# Reading the interface between a minibinder and small nuclear ribonucleoprotein G

The surface covered by this 72-residue minibinder consists mostly of β-strands, with hydrophobic side chains bordered by charged residues and short loops. It belongs to small nuclear ribonucleoprotein G from Pentapetalae, one of the Sm proteins of the spliceosome.

Target sequence: MSRSGQPPDLKKYMDKQLQIKLNANRTVVGTLRGFDQFMNLVIDNTVEVNGDEKIDIGMVVIRGNSVVTVEALEPVPRGQ

Starting binder sequence: QRIIAKSFEEAKKILDALFELNGGADVIPIPPSQPEKKKAYIELFRIFIELRKDPNKEFDLTETMKFILANQ

In silico complex, binder last:
Amino acid sequence: MSRSGQPPDLKKYMDKQLQIKLNANRTVVGTLRGFDQFMNLVIDNTVEVNGDEKIDIGMVVIRGNSVVTVEALEPVPRGQ
Amino acid sequence: QRIIAKSFEEAKKILDALFELNGGADVIPIPPSQPEKKKAYIELFRIFIELRKDPNKEFDLTETMKFILANQ
């Protein structure tokens, strides 16, 4: 299609701080502690961001079908 | 009574049930007052990874599920 054929590999994101966009324009930032093949996630030290408002929500389990994007906020190994 | 995860399908059914117990919510908060529940969710997801790699492995989930199901 219009993208490269490389699937997301969440293993390299383990224990990294991520910005995760969810349905309904929700955004959370937290540390990846677990995932499965369906993009269900366990995120630790999670902060929900709404404009200037930040709400600490602790550890959460996120349903994979709600995840729109995952972006690392730390360097991720890429064979460098 | 022991709870043994013996297949990926069994482990997945547990996770699906947890989302349904939370009203089909997309995000399930884990209360900070329950650190053992926090550890249990991390362990559950690590077991999912191991079962995908080797579906013949067995994992004892008895303590894990006890803490996940605590509070209802």

Every structure and binding effect described here was computed, not measured.

In the starting model, the binder's strand paired with the target through backbone hydrogen bonds to Met59 and Val61, while the preceding loop met target Arg63 and Ser66. The binder's first helix reached from target Phe38 to Arg63, and its second lay across the region around target Phe35 and Val42. Each variant was made from, and compared with, the best design up to that point, called the baseline.

## 1. Ile28 to Val

Ile28, in the binder's strand, shared a backbone hydrogen bond with target Val61. From the prediction, one would expect the Val variant to bind about as tightly as the baseline, which was retained.

Val28 kept that bond, although binder Arg52 lost contact with target Gln37. Valine is also hydrophobic and β-branched, so it probably supported the strand similarly.

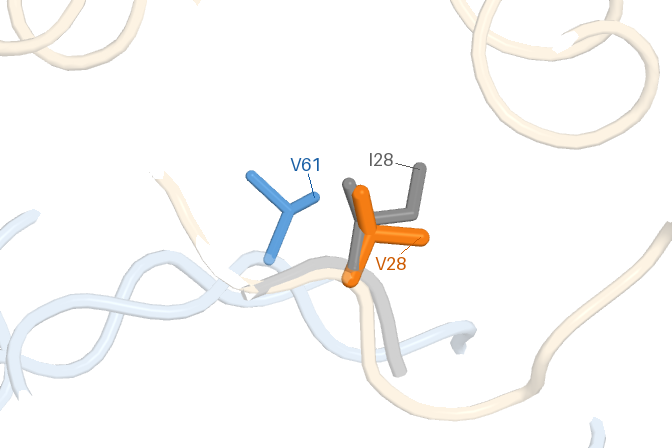
Ile28 to Val beside target Val61, with the old side chain in gray, the new one in orange and the target in blue. Throughout, dashed lines are the polar contacts of just the one model drawn; only those that persist from model to model count as bonds in the text.

## 2. Ala25 to Gln

Ala25, in the binder loop before the strand, only grazed target Arg63. The predicted affinity with Gln roughly equalled that of the baseline, so Ala stayed.

Gln25 made equally little contact, and binder Arg52 again left target Gln37. The longer polar side chain apparently found no useful partner.

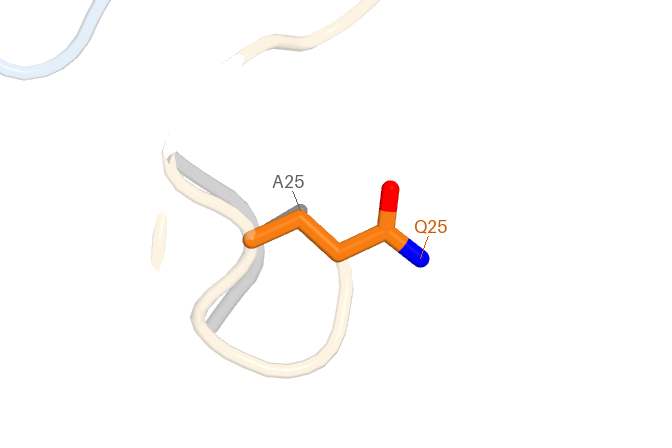
Ala25 to Gln, with no target residue near enough to draw.

## 3. Asp26 to Tyr and Ile49 to Val

Binder loop residue Asp26 hydrogen-bonded backbone to backbone with target Arg63, and both touched and hydrogen-bonded to target Ser66. Ile49, in the second helix, rested against target Phe35. With Tyr and Val in their places, predicted affinity went down, and neither was kept.

The variant could not be placed reliably on the target. A bulky ring may suit the polar site of Asp26 poorly, but the two mutations were not separated.

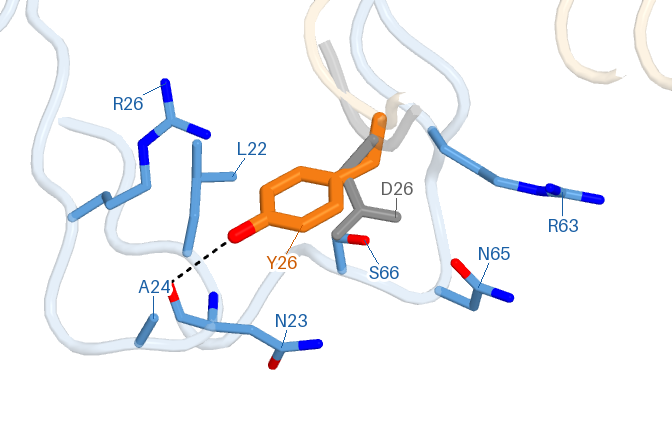
Asp26 to Tyr among target residues including Arg26, Arg63, Asn65 and Ser66.

## 4. Glu20 to Gln

Glu20, in the binder's first helix, made marginal contact with target Arg63. If it were changed to Gln, binding would be expected to stay much the same, and the baseline stood.

Gln20 had no persistent target contact. The negative charge therefore seemed to contribute little in this design.

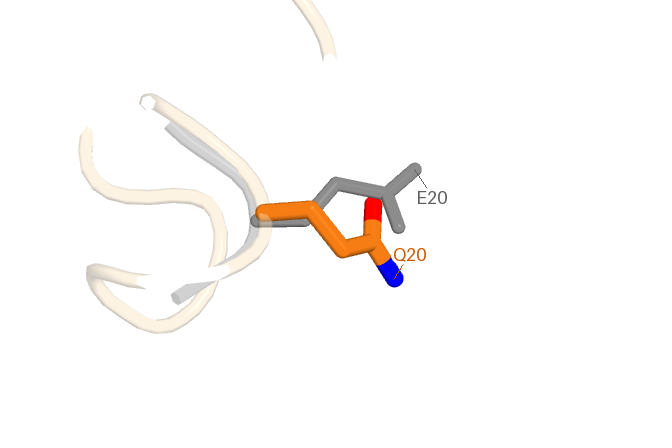
Glu20 to Gln, with no target residue close enough to be shown.

## 5. Phe19 to Tyr

Phe19, in the binder's first helix, lay against target Val61, Ile62 and Arg63. Introducing Tyr was a predicted setback for binding, so Phe remained.

No dependable arrangement of the complex emerged. Tyrosine adds only a hydroxyl, and one plausible cost was burying that polar group without a hydrogen-bond partner.

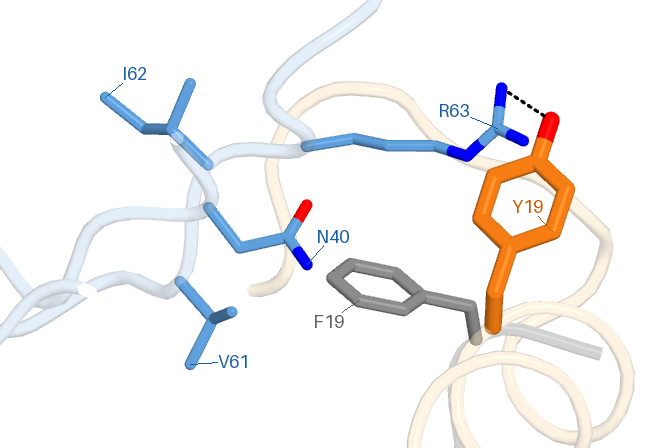
Phe19 to Tyr beside target Asn40, Val61, Ile62 and Arg63.

## 6. Ile30 to Val

Ile30, in the binder's strand, formed a backbone hydrogen bond with target Met59 and packed against Met59 and Val61. The computed effect of Val on binding was about neutral, and the baseline was unchanged.

The variant's position on the target was uncertain, so contacts could not explain the result. Valine's similar preference for strands may have made it an adequate substitute.

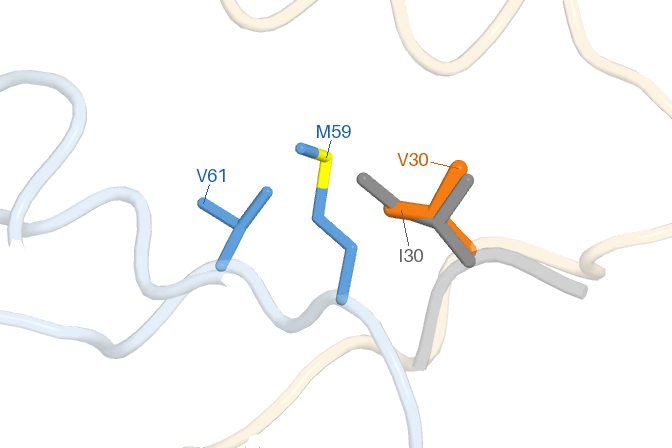
Ile30 to Val beside target Met59 and Val61.

## 7. Ala25 to Val and Asp26 to Leu

In the binder's loop, Ala25 brushed target Arg63, while Asp26 hydrogen-bonded to the Arg63 backbone and to Ser66. One would expect the variant carrying Val and Leu to bind more weakly than the baseline, and it was set aside.

Its binding geometry was unresolved. Both variants replacing Asp26 had now fared worse, hinting that a small acidic residue suited this spot, although each included a second mutation.

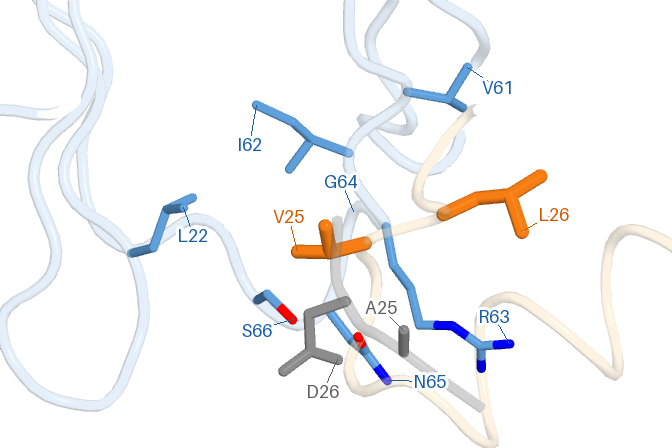
Asp26 to Leu and Ala25 to Val, overlaid on the earlier design's pose, near target residues including Leu22, Arg63 and Ser66.

## 8. Pro29 to Glu and Pro32 to Glu

Pro29, in the binder's strand, lightly touched target Met59 and Val60, and Pro32, in the following loop, had no consistent partner. The predicted affinity conferred by two glutamates far exceeded that of the baseline, and this variant became the new baseline.

Glu29 packed against target Ile57, while Glu32 sat near the like charge of target Asp44. Binder Ile28 gained packing against target Val61, and binder Asp26 lost its hydrogen bond to target Ser66 but gained a salt bridge to Arg63. Proline restricts the backbone and lacks an amide hydrogen, so removing it may have let the strand settle better. Neither mutation could be credited alone.

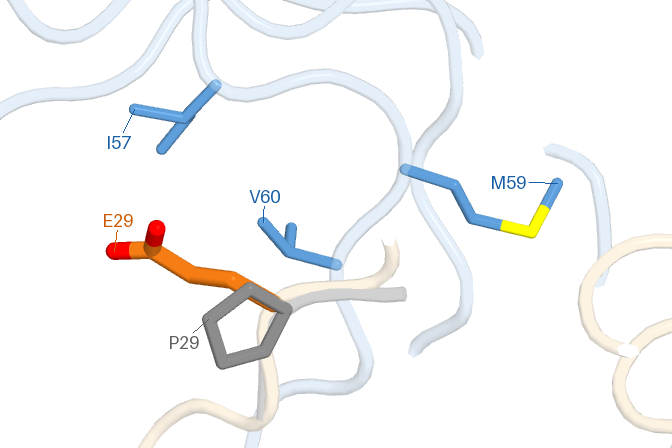
Pro29 to Glu beside target Ile57, Met59 and Val60.

## 9. Phe48 to Met

Phe48, in the binder's second helix, leaned on target Asp36. With Met there, predicted affinity rose sharply, and the mutation joined the baseline.

Met48 still touched Asp36, and a hydrogen bond appeared between the backbone of binder Ala25 and target Arg63. A flexible chain may have fitted more easily than a rigid ring, but the contacts did not fully explain so large a gain.

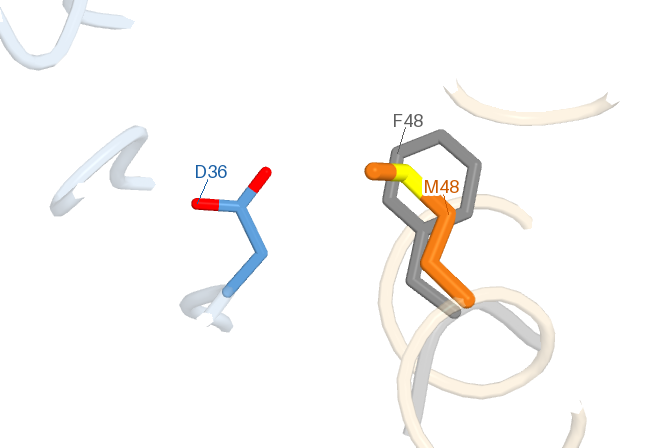
Phe48 to Met beside target Asp36.

## 10. Phe8 to Val

Phe8, in the binder's first helix, covered target loop residues Gln37 and Phe38. If it were shortened to Val, binding would be predicted to change little, so the baseline held.

Val8 touched only Phe38. Binder Ile30 and Met48 gained packing against target Val61 and Phe38, respectively, while the Ala25 hydrogen bond and the salt bridge from binder Lys38 to target Asp44 disappeared. These changes may have offset one another.

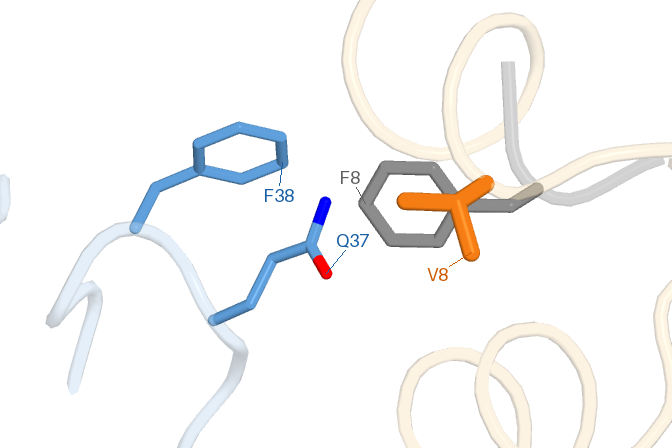
Phe8 to Val beside target Gln37 and Phe38.

## 11. Lys12 to Arg

Lys12, in the binder's first helix, lay along target Phe38. Introducing Arg was a setback for modelled binding, and Lys was retained.

Arg12 still met Phe38. Binder Arg52 gained a hydrogen bond to target Gln37, while binder Ala25 lost its bond to target Arg63. Since charge was conserved, arginine's broader tip may have mattered, though the contacts offered no clear cause.

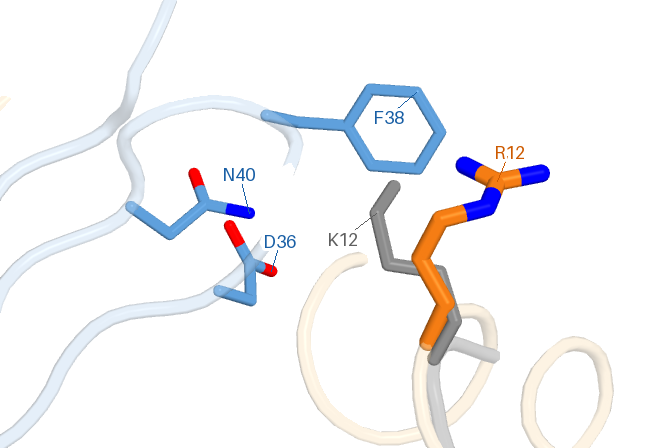
Lys12 to Arg beside target Asp36, Phe38 and Asn40.

## 12. Phe8 to Ile

Binder Phe8, still resting on target Gln37 and Phe38, was changed to Ile. Judged against the baseline, the predicted effect was essentially neutral, and Phe stayed.

Ile8 only skimmed Gln37, and the hydrogen bond from binder Ala25 was lost. Together with the Val variant, this suggested that the aromatic ring was dispensable here.

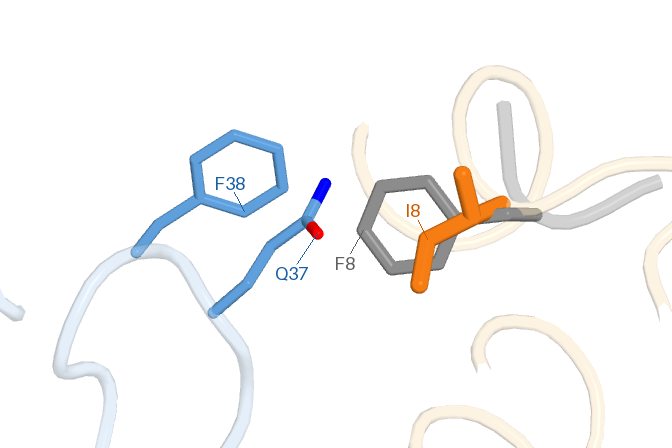
Phe8 to Ile beside target Gln37 and Phe38.

## 13. Phe19 to His and Arg52 to Tyr

Binder Phe19 contacted target Val61, Ile62 and Arg63, while Arg52, in the second helix, touched target Gln37. One would expect the variant with His and Tyr to bind far more weakly than the baseline, and it was dropped.

Tyr52 kept the Gln37 contact, but His19 no longer reached Ile62. Target Arg63 also lost its hydrogen bond with binder Ala25 and its salt bridge with Asp26. As with Tyr19, a more polar ring may have been unfavorable, although Tyr52 could have shared the blame.

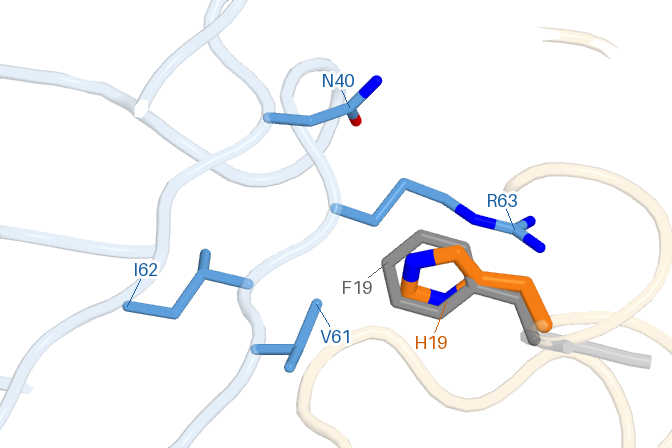
Phe19 to His beside target Asn40, Val61, Ile62 and Arg63.

## 14. Glu29 to Lys and Lys38 to Arg

Glu29, in the binder's strand, touched target Ile57. Lys38, in the second helix, formed a salt bridge with target Asp44 and lay against Met59. The computed affinity with both mutations trailed that of the baseline, so neither was carried forward.

Arg38 preserved the old contacts, whereas Lys29 only brushed target Ile57, Met59 and Val60. Binder Asp26 switched its salt bridge from target Arg63 to Arg26, and Ala25 lost its hydrogen bond. New hydrogen bonds to target Ser66 and Gln37 apparently did not compensate. Looser packing at position 29 was a possible cause, but it was not isolated.

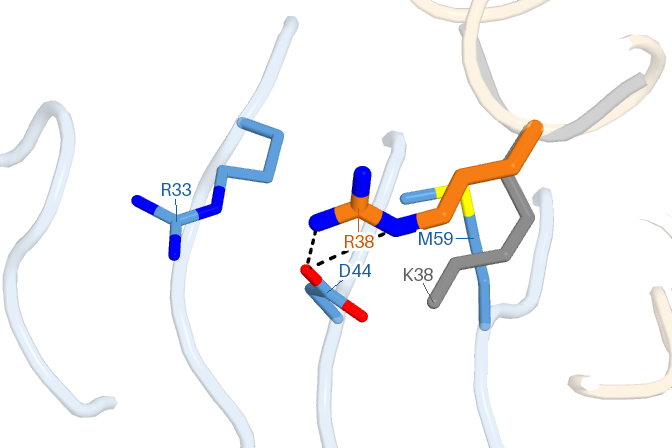
Lys38 to Arg beside target Arg33, Asp44 and Met59.

## 15. Ile49 to Glu

Ile49, in the binder's second helix, packed against target Phe35. With Glu in its place, predicted affinity went up, and this variant became the baseline.

Glu49 gave up that packing and made only glancing contact with target Lys11, while binder Arg52 left target Gln37. The contacts alone did not explain the gain. An acidic residue may have improved the charge balance near Lys11, which had faced binder Lys53 in the starting model.

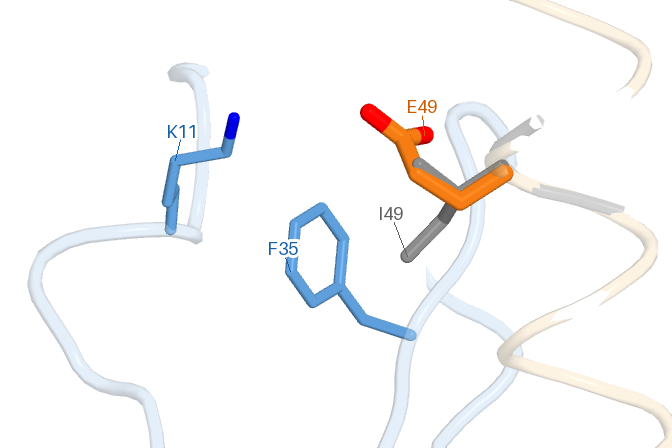
Ile49 to Glu beside target Lys11 and Phe35.

## 16. Phe45 to Ile

Phe45, in the binder's second helix, nestled among target Gly34, Phe35, Asn40, Leu41, Val42 and Val61. If it were replaced by Ile, binding would be expected to suffer badly, so Phe was kept.

Ile45 reached only Gly34, Phe35 and Val42. Some contacts formed elsewhere, but losses included binder Asp26's salt bridge to target Arg63 and binder Ile28's packing against Val61. The smaller, branched side chain probably could not fill the space occupied by the ring.

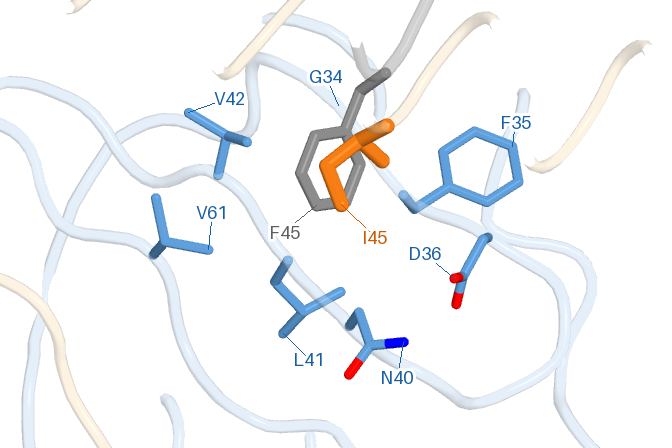
Phe45 to Ile among target residues including Gly34, Phe35, Asn40, Leu41, Val42 and Val61.

## 17. Ile28 to Ser

In this baseline, binder strand residue Ile28 both packed against target Val61 and hydrogen-bonded to its backbone. Introducing Ser was a large predicted setback for binding, and Ile remained.

The model gave no trustworthy placement for this variant. Given the earlier tolerance of Val, the position probably needed a hydrophobic, strand-favoring side chain to hold its backbone in place.

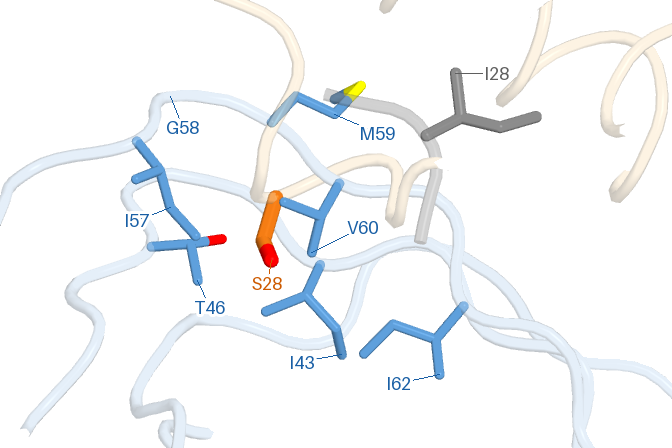
Ile28 to Ser, overlaid on the earlier design's pose, near target residues including Ile57, Met59, Val60 and Ile62.

## The best design and what the target wants

Variant 15 was the best design overall, with predicted binding far better than that of the start. It carried Pro29 to Glu, Pro32 to Glu, Phe48 to Met and Ile49 to Glu, and its interface was modelled with confidence.

Final binder sequence: QRIIAKSFEEAKKILDALFELNGGADVIEIPESQPEKKKAYIELFRIMEELRKDPNKEFDLTETMKFILANQ

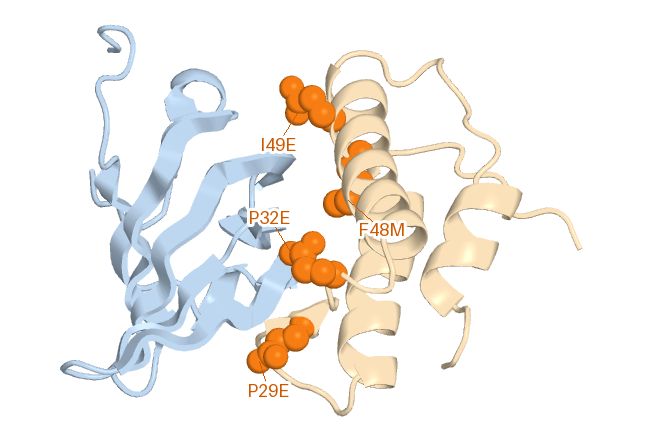
The final complex, with the target in pale blue, the binder in pale orange and side chains that differ from the start as orange spheres.

The predictions favored a binder whose backbone at positions 26, 28 and 30 paired with target Arg63, Val61 and Met59. Ile or Val served at 28 and 30, and glutamates at 29 and 32, tested together, were much preferred to prolines. Asp26, which formed a salt bridge to target Arg63, appeared worth keeping, although it was only replaced in double mutants.

On the binder's helices, the models favored Phe19 and Phe45 against the hydrophobic surface around target Val61, Met over Phe at 48, and Lys over Arg at 12. Charged residues complemented the border, with binder Lys38 at target Asp44 and binder Glu49 near target Lys11. Binder positions 8, 20 and 25 tolerated the single mutations tried.

The changes to avoid, according to the predictions, were a more polar ring at binder position 19, a smaller branched side chain at 45 and a small polar one at 28. Less certainly, they also argued against bulky uncharged residues at 26 and a positive charge at 29.